Antibody edits at the surface of protein C3MJB8

Target, UniProt C3MJB8: MRIKNKIKKRIIELIELAYITARKGDLELAREYIKLAEMYSRKGRIKIPLKYKRMFCRKCYTPLITGVTERRRIRSKILIRTCLICNWQRRYVLSRNKGSNKEN

Starting antibody Fv: VH: EVQLLESGGDLVQPGGSLRLSCAASGFTFDDHAMSWVRQAPGKGLEWVSWIFGEGYRTEYADSVKGRFTISRDNSQNTLYLQMNSLRVEDTAVYICAREDFDMWQGYYYFDHWGQGTLVTVSS VL: DIQMTQSPSSLSASVGDRVTITCRASQSIYSWLAWFQQKPGKAPKSLIYAASSRQSKVPTQFSGSGSGTDFTLTISSLQPEDFATYYCQQSYSTPTTFGGGTKVEIK

This is the structural model for those sequences.
């Protein structure tokens, strides 16, 4: 149990670091941090929390920054996120996925 | 309702230390990144430091790096700023700010601010 | 670091006037631009994020526009409670940076 908590902490630390690194413009290094986080997740059999999984492209491992590395589009209450590096898309059904954003 | 209340501002001599707190209520604290922003008397806003909601990663302005440490206690809903080796130019009102995320547009932004706590550094 | 240049540094206007404040970034920040209001002795109040998205409970006279490097905050009909200093902020790149502020004075 304590080993799993340490590995989960390491995974989250790497994804947070990747995001910071990408915001500074170093996408290559940021991808390496994501790949390492994915490796720890597989080896430790620890799921990456959903809010962190949504921070990067699952195909090319690029952190997703609106207008820079991803585009967002809304069609019929579906959010479509497109990675601008590799064109991978992810879809969200918003009536089921509104839990993490605060409505005003 | 979201509330952010800073405390711990005081008069200190150069070289001294001070710890600021920001008590948060009305929201799930660990879901939000937090920042300290400061405003010198009669001046504009200057970002000081930022911390992720989980608290594993931090960023600092160059002017405070190595001297200030941002931290959070998510079980107590409190944000901290430990300020060491204080200088006269650190004199400011220190304000905590909450970051939120717009899932539809994909932007992080400051959505709530505290009233601030005054730190005065003078001999 | 990305410098944010606001203009004008101050202005005087009457109640009911249309007020326009500009903010220019030293490089493209796409739409990672926010606007804040601050009254003397008070905390900043968030008005606009993502260049044009109004925060909840922000009055409709406030609107934002622009992308890339040039951004505008517009107050369509100035109210007595709108005298304040206004700041823009870029959050595209670390460190996040603020404009120098625009003081709006009401006669």
């Amino acid at each position: 149990m304590r080993i799993k908590n340490k590995i989960k902490k390491r995974i989250i630390e790497l994804i947070e670091l990747a995001y910071i690194t990408a915001r500074k413009g170093d996408l290559e290094l940021a991808r390496e941090y994501i790949k390492l986080a994915e490796m720890y997740s597989r080896k430790g059999r620890i799921k990456i929390p959903l809010k962190y999984k949504r921070m990067f492209c699952r195909k090319c491992y690029t952190p997703l920054i609106t207008g820079v590395t991803e585009r967002r589009r809304i069609r019929s209450k579906i959010l479509i996120r497109t990675c601008l590096i590799c064109n991978w898309q992810r879809r969200y059904v918003l009536s089921r996925n509104k839990g993490s954003n605060k409505e005003n | 309702e979201v509330q952010l209340l800073e405390s711990g501002g005081d008069l200190v001599q150069p070289g001294g230390s001070l710890r600021l707190s920001c008590a948060a209520s009305g929201f799930t604290f660990d879901d939000h990144a937090m920042s300290w922003v400061r405003q010198a008397p009669g001046k504009g806003l200057e970002w000081v430091s930022w911390i992720f909601g989980e608290g594993y990663r931090t960023e600092y302005a160059d002017s405070v790096k190595g001297r200030f440490t941002i931290s959070r206690d998510n079980s107590q809903n409190t944000l901290y700023l430990q300020m060491n080796s204080l200088r006269v130019e650190d004199t400011a009102v220190y304000i905590c700010a909450r970051e939120d995320f717009d899932m539809w547009q994909g932007y992080y932004y400051f959505d709530h601010w505290g009233q601030g706590t005054l730190v005065t550094v003078s001999s | 670091d990305i410098q944010m240049t606001q203009s004008p540094s101050s202005l005087s206007a009457s109640v009911g006037d249309r007020v326009t404040i500009t903010c220019r970034a030293s490089q493209s920040i796409y739409s990672w631009l926010a606007w804040f209001q601050q009254k003397p002795g008070k905390a900043p109040k968030s008005l606009i994020y993502a260049a044009s998205s109004r925060q909840s409970k922000v009055p409709t006279q406030f609107s934002g526009s622009g992308s890339g490097t040039d951004f505008t905050l517009t107050i369509s009909s100035l109210q007595p409670e709108d005298f304040a200093t206004y700041y823009c902020q870029q959050s595209y790149s670390t460190p996040t940076t603020f404009g120098g502020g625009t003081k709006v004075e009401i006669k």

Binder residues carry the prefix HC (heavy chain) or LC (light chain), and all others belong to the target. Numbering is sequential along each chain shown. Every structure here, like every gain, loss or tie, is computed rather than measured.

The site includes a helix bearing acidic E16, hydrophobic I20 and basic R23 and K24, alongside a loop around T66 and a strand carrying R72 and I74. Initially, HC F52, HC Y56, HC R57 and HC E59 line the helix, HC M103 and HC W104 reach the strand, and both chains meet the loop. Each trial edits the parent sequence, meaning the best design so far.

What verdict would you give HC D31A + HC E59Q + HC Y107F?

Prediction: Very unfavourable; computed binding drops sharply. In the parent sequence, HC E59 forms a salt bridge with K24, HC Y107 rests against T66 and HC D31 grazes K51. Losing the charge pair may matter, but the variant has no reliable modelled placement, and no single edit can be blamed.

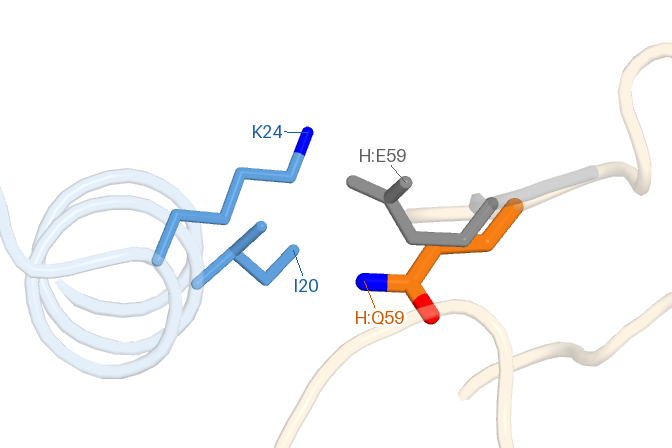
HC E59Q is shown with the old side chain in gray, the new one in orange and target I20 and K24 in blue. Only one of the repeated predictions is pictured each time, with dashes for its possible hydrogen bonds; the text goes by what most predictions agree on, which may be fewer bonds.

Is HC D31A + HC D102N + HC Y107F good or bad news for binding?

Prediction: Bad news; expected binding is far weaker. The two aspartates only brush K51 and R72 beforehand, and the variant's position is again uncertain. Both trials remove negative charge facing a basic target, as well as the hydroxyl of HC Y107, so either change could contribute.

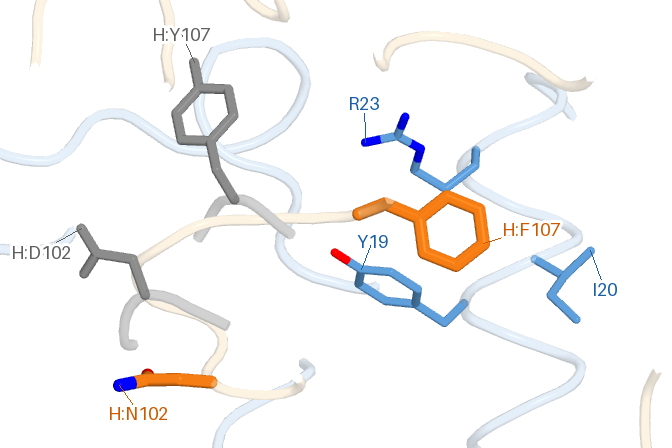
HC Y107F + HC D102N appear with target Y19, I20 and R23, the old binder overlaid on the new pose.

Would you keep the HC G106N variant or drop it?

Prediction: Drop it; modelled binding suffers badly. HC G106 makes a backbone hydrogen bond to T66. With asparagine there is no trustworthy complex to inspect, though this spot may leave little room for a side chain.

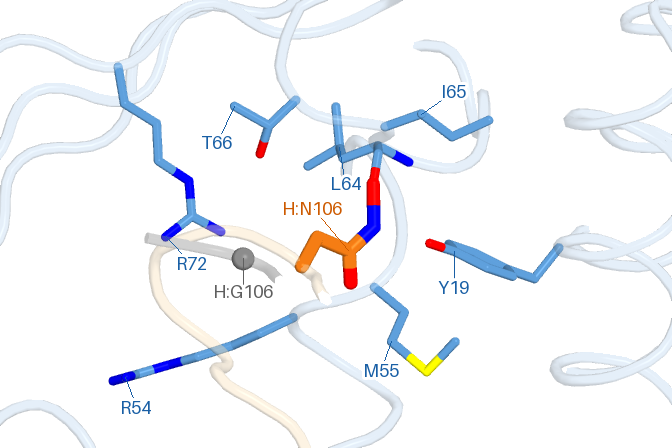
HC G106N appears with target Y19, M55 and T66, the old binder overlaid on the new pose.

Does LC Y92L give better affinity than the parent sequence has?

Prediction: Yes, predicted affinity is better, and the edit is carried forward. Leucine keeps the backbone hydrogen bond to R23 but gives up the ring's contact with V68. Meanwhile LC S93 meets K24, and HC E54 leaves target Y52. A smaller side chain may let this light-chain loop settle against the helix.

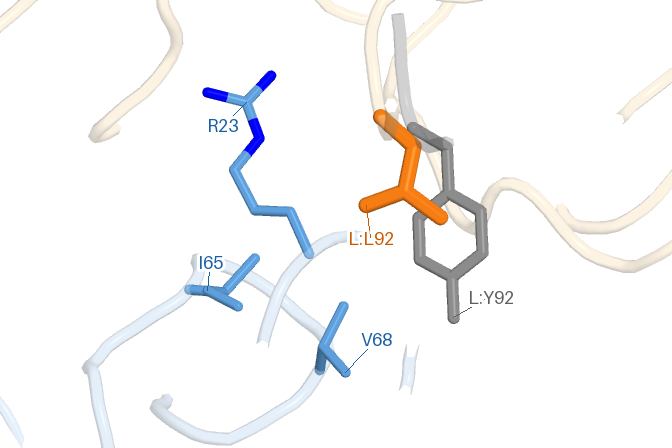
LC Y92L is shown with target R23, I65 and V68.

Does HC E54R compromise recognition of the target?

Prediction: No, modelled recognition is about the same, and the parent sequence stays. HC E54 now has a salt bridge with K51, which arginine turns into a meeting of like charges. New contacts elsewhere, including a hydrogen bond from HC D100 to target S100, may offset the repulsion.

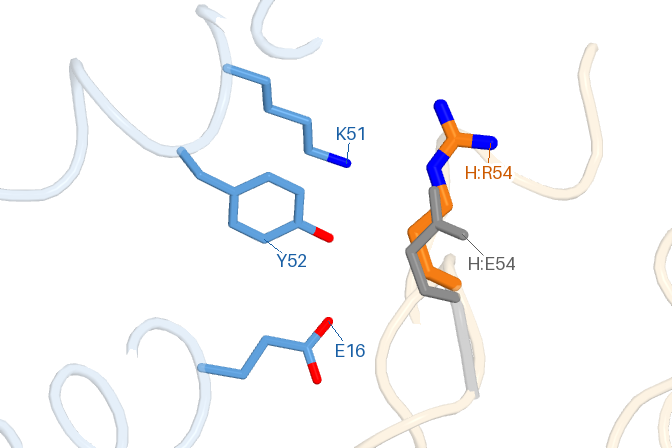
HC E54R is shown with target E16, K51 and Y52.

Tighter or looser binding after HC G106Y?

Prediction: Much looser, as modelled. The backbone hydrogen bond to T66 gives way to bonds with Y19 and R23, and the tyrosine leans on M55. The binder shifts, separating HC E59 from K24 and HC W104 from I74, and breaking the bond between HC M103 and R72. Like asparagine, tyrosine seems not to fit where glycine does.

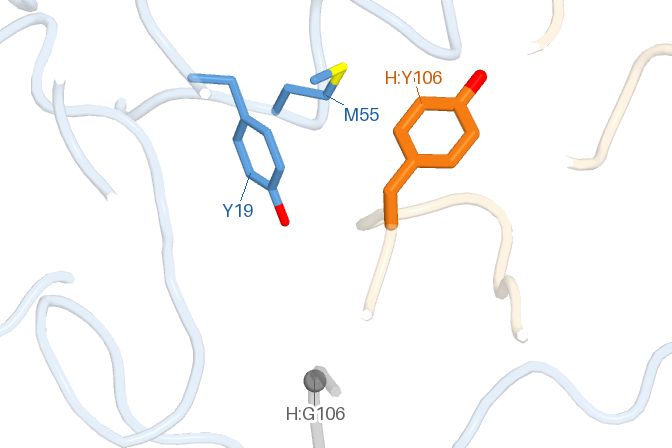
HC G106Y appears with target Y19 and M55, the old binder overlaid on the new pose.

What is your verdict on HC E54S?

Prediction: Favourable; computed binding goes up, and the edit joins the parent sequence. Serine trades the salt bridge with K51 for a hydrogen bond to E16. With both an acid and a base nearby, a short neutral side chain may sit more comfortably than either glutamate or arginine.

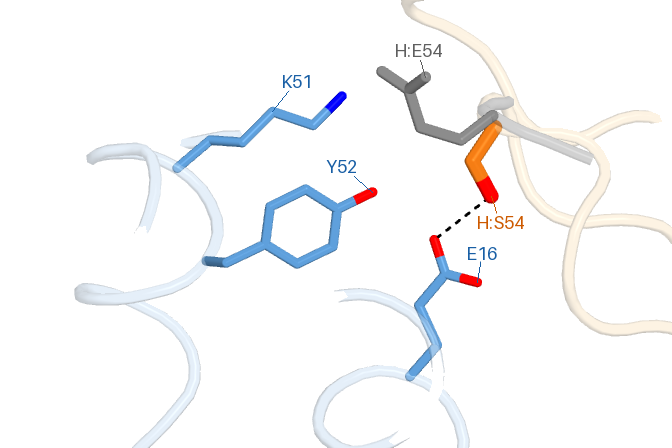
HC E54S is shown with target E16, K51 and Y52.

Would you call HC F52K + HC M103Y good or bad news?

Prediction: Bad news; expected binding falls steeply. HC K52 forms a salt bridge with E16 but lacks phenylalanine's contact with I20. HC Y103 keeps the backbone bond to R72 and adds contact with L79. Elsewhere, HC S54 loses its bond to E16, HC W50 leaves I20 and HC Y56 leaves K9. Disruption along the helix may outweigh the gains, though either edit could be responsible.

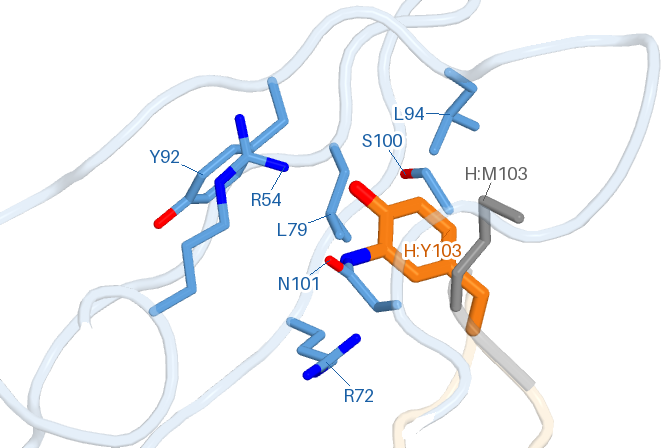
HC M103Y is shown with target R72, L79, L94 and N101.

Would you keep or drop HC Y56Q + LC Y30V?

Prediction: Drop it; modelled binding suffers. HC Y56 spans K9, I12 and E13, whereas glutamine bonds to the K9 backbone and loses I12. LC V30 still touches G67 but falls short of V68. Both rings may supply useful hydrophobic coverage that a new salt bridge between HC R57 and E13 cannot replace.

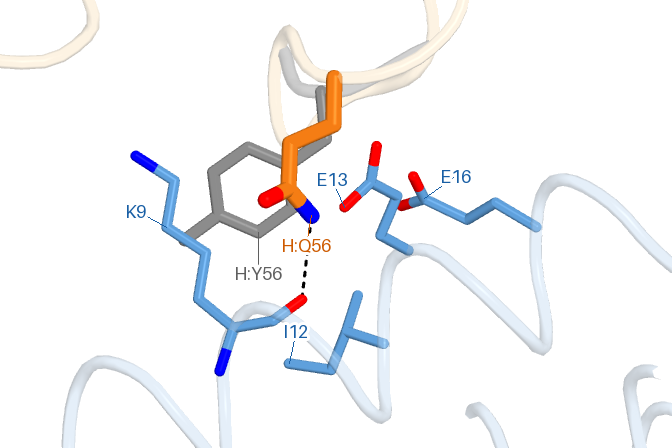
HC Y56Q is shown with target K9, I12, E13 and E16.

Does HC F52G + LC S93E improve on the affinity of the parent sequence?

Prediction: No, predicted affinity is poorer. HC F52 lies against E16 and I20, while glycine makes no lasting contact. LC S93 only skims R23, and its replacement touches K24 without forming a salt bridge. An unfilled space beside the helix is a plausible cost, but the edits are not tested separately.

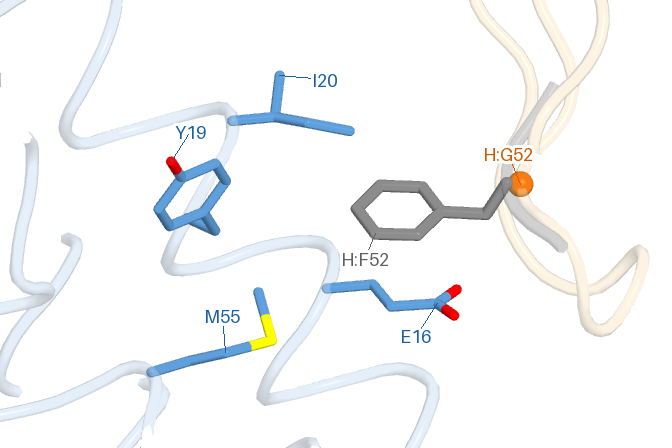
HC F52G is shown with target E16, Y19, I20 and M55.

Does HC F52S + LC T96Y compromise recognition?

Prediction: No, computed recognition improves, and both edits enter the parent sequence. HC S52 exchanges the ring's packing for a hydrogen bond to E16. LC Y96 grazes R23, where threonine has no stable contact, and HC Q105 gains a backbone bond to T66. Serine may offer a polar group that glycine lacks without lysine's length, but the credit belongs to the pair.

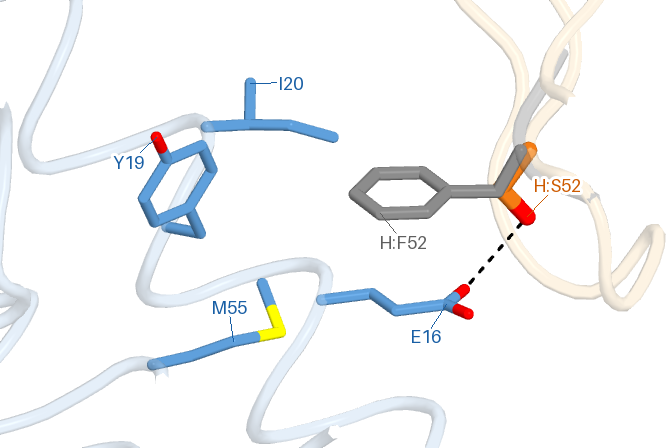
HC F52S is shown with target E16, Y19, I20 and M55.

Is binding tighter or looser after LC S93Y?

Prediction: Neither, really; modelled binding holds level, so serine stays. Both side chains lie against R23 and K24, and the larger ring finds no additional partner.

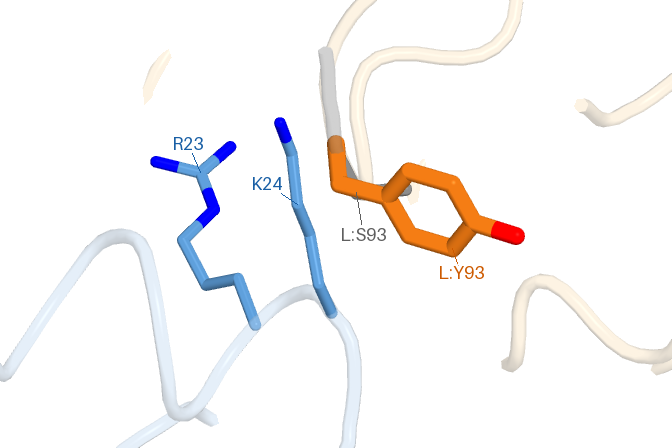
LC S93Y is shown with target R23 and K24.

What verdict does HC W104M earn?

Prediction: Neutral; expected binding is about flat, and tryptophan remains. Methionine preserves the packing against I74 and L94, losing a hydrogen bond to the G99 backbone while reaching N101. Hydrophobic bulk seems to matter more here than the ring itself.

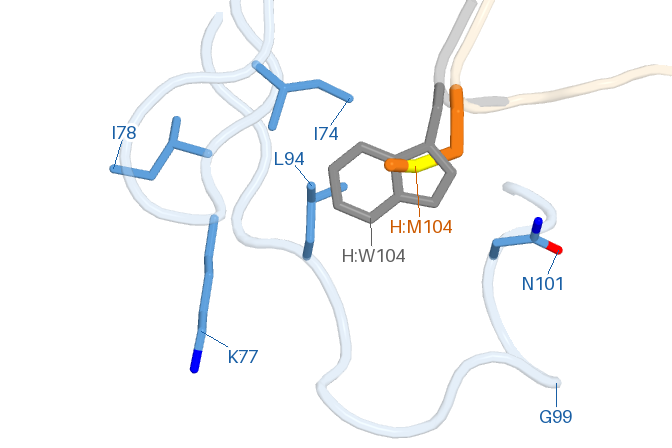
HC W104M is shown with target I74, L94, G99 and N101.

Is HC Y56W + HC D102Y good or bad news for the binder?

Prediction: Bad news; computed binding weakens. Tryptophan covers K9, I12 and E13 just as tyrosine does, and HC Y102 reaches G99 where aspartate has no regular partner. These local contacts do not explain the decline. The cost may lie at the target loop, where HC Q105 loses its bond to T66 and LC Y30 leaves G67.

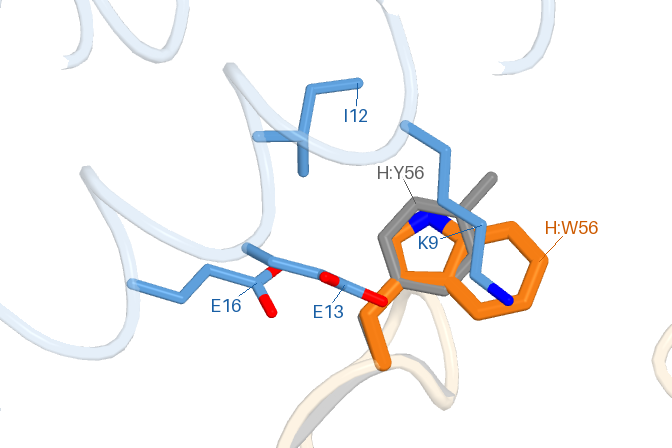
HC Y56W is shown with target K9, I12, E13 and E16.

The best design overall carries HC F52S + HC E54S + LC Y92L + LC T96Y and is predicted to bind far better than the starting antibody.

Its sequence: VH: EVQLLESGGDLVQPGGSLRLSCAASGFTFDDHAMSWVRQAPGKGLEWVSWISGSGYRTEYADSVKGRFTISRDNSQNTLYLQMNSLRVEDTAVYICAREDFDMWQGYYYFDHWGQGTLVTVSS VL: DIQMTQSPSSLSASVGDRVTITCRASQSIYSWLAWFQQKPGKAPKSLIYAASSRQSKVPTQFSGSGSGTDFTLTISSLQPEDFATYYCQQSLSTPYTFGGGTKVEIK

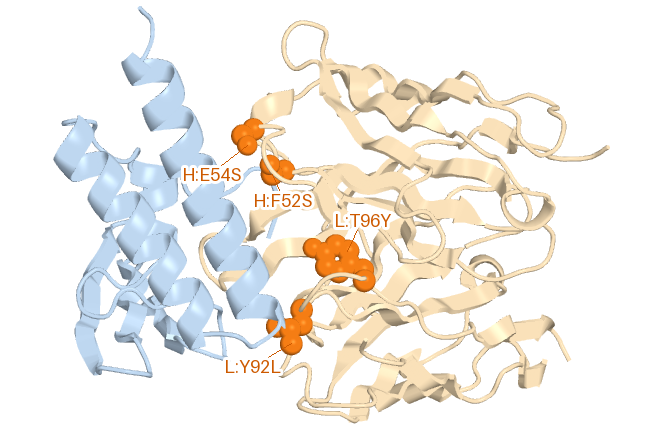
The whole final complex shows the target in pale blue and the binder in pale orange, with side chains that differ from the start as orange spheres.

Along the target helix, the predictions favour small hydrogen-bonding side chains at HC 52 and HC 54, facing E16. Around them, the best design retains HC Y56 over I12, HC W50 and HC R57 against I20, and acidic HC E59 paired with K24. R23 is held by backbone bonds from LC 91 and LC 92, with leucine preferred to tyrosine at the latter, while LC 93 accepts serine or tyrosine.

Beyond the helix, they favour glycine at HC 106, hydrogen bonds to T66 from both chains, the backbone bond from HC M103 to R72, and a large hydrophobic residue at HC 104 against I74 and L94. The clearest thing to avoid is added bulk at HC 106. Combined edits also caution against lysine or glycine at HC 52, replacing HC Y56, and removing heavy-chain acids together with the HC Y107 hydroxyl.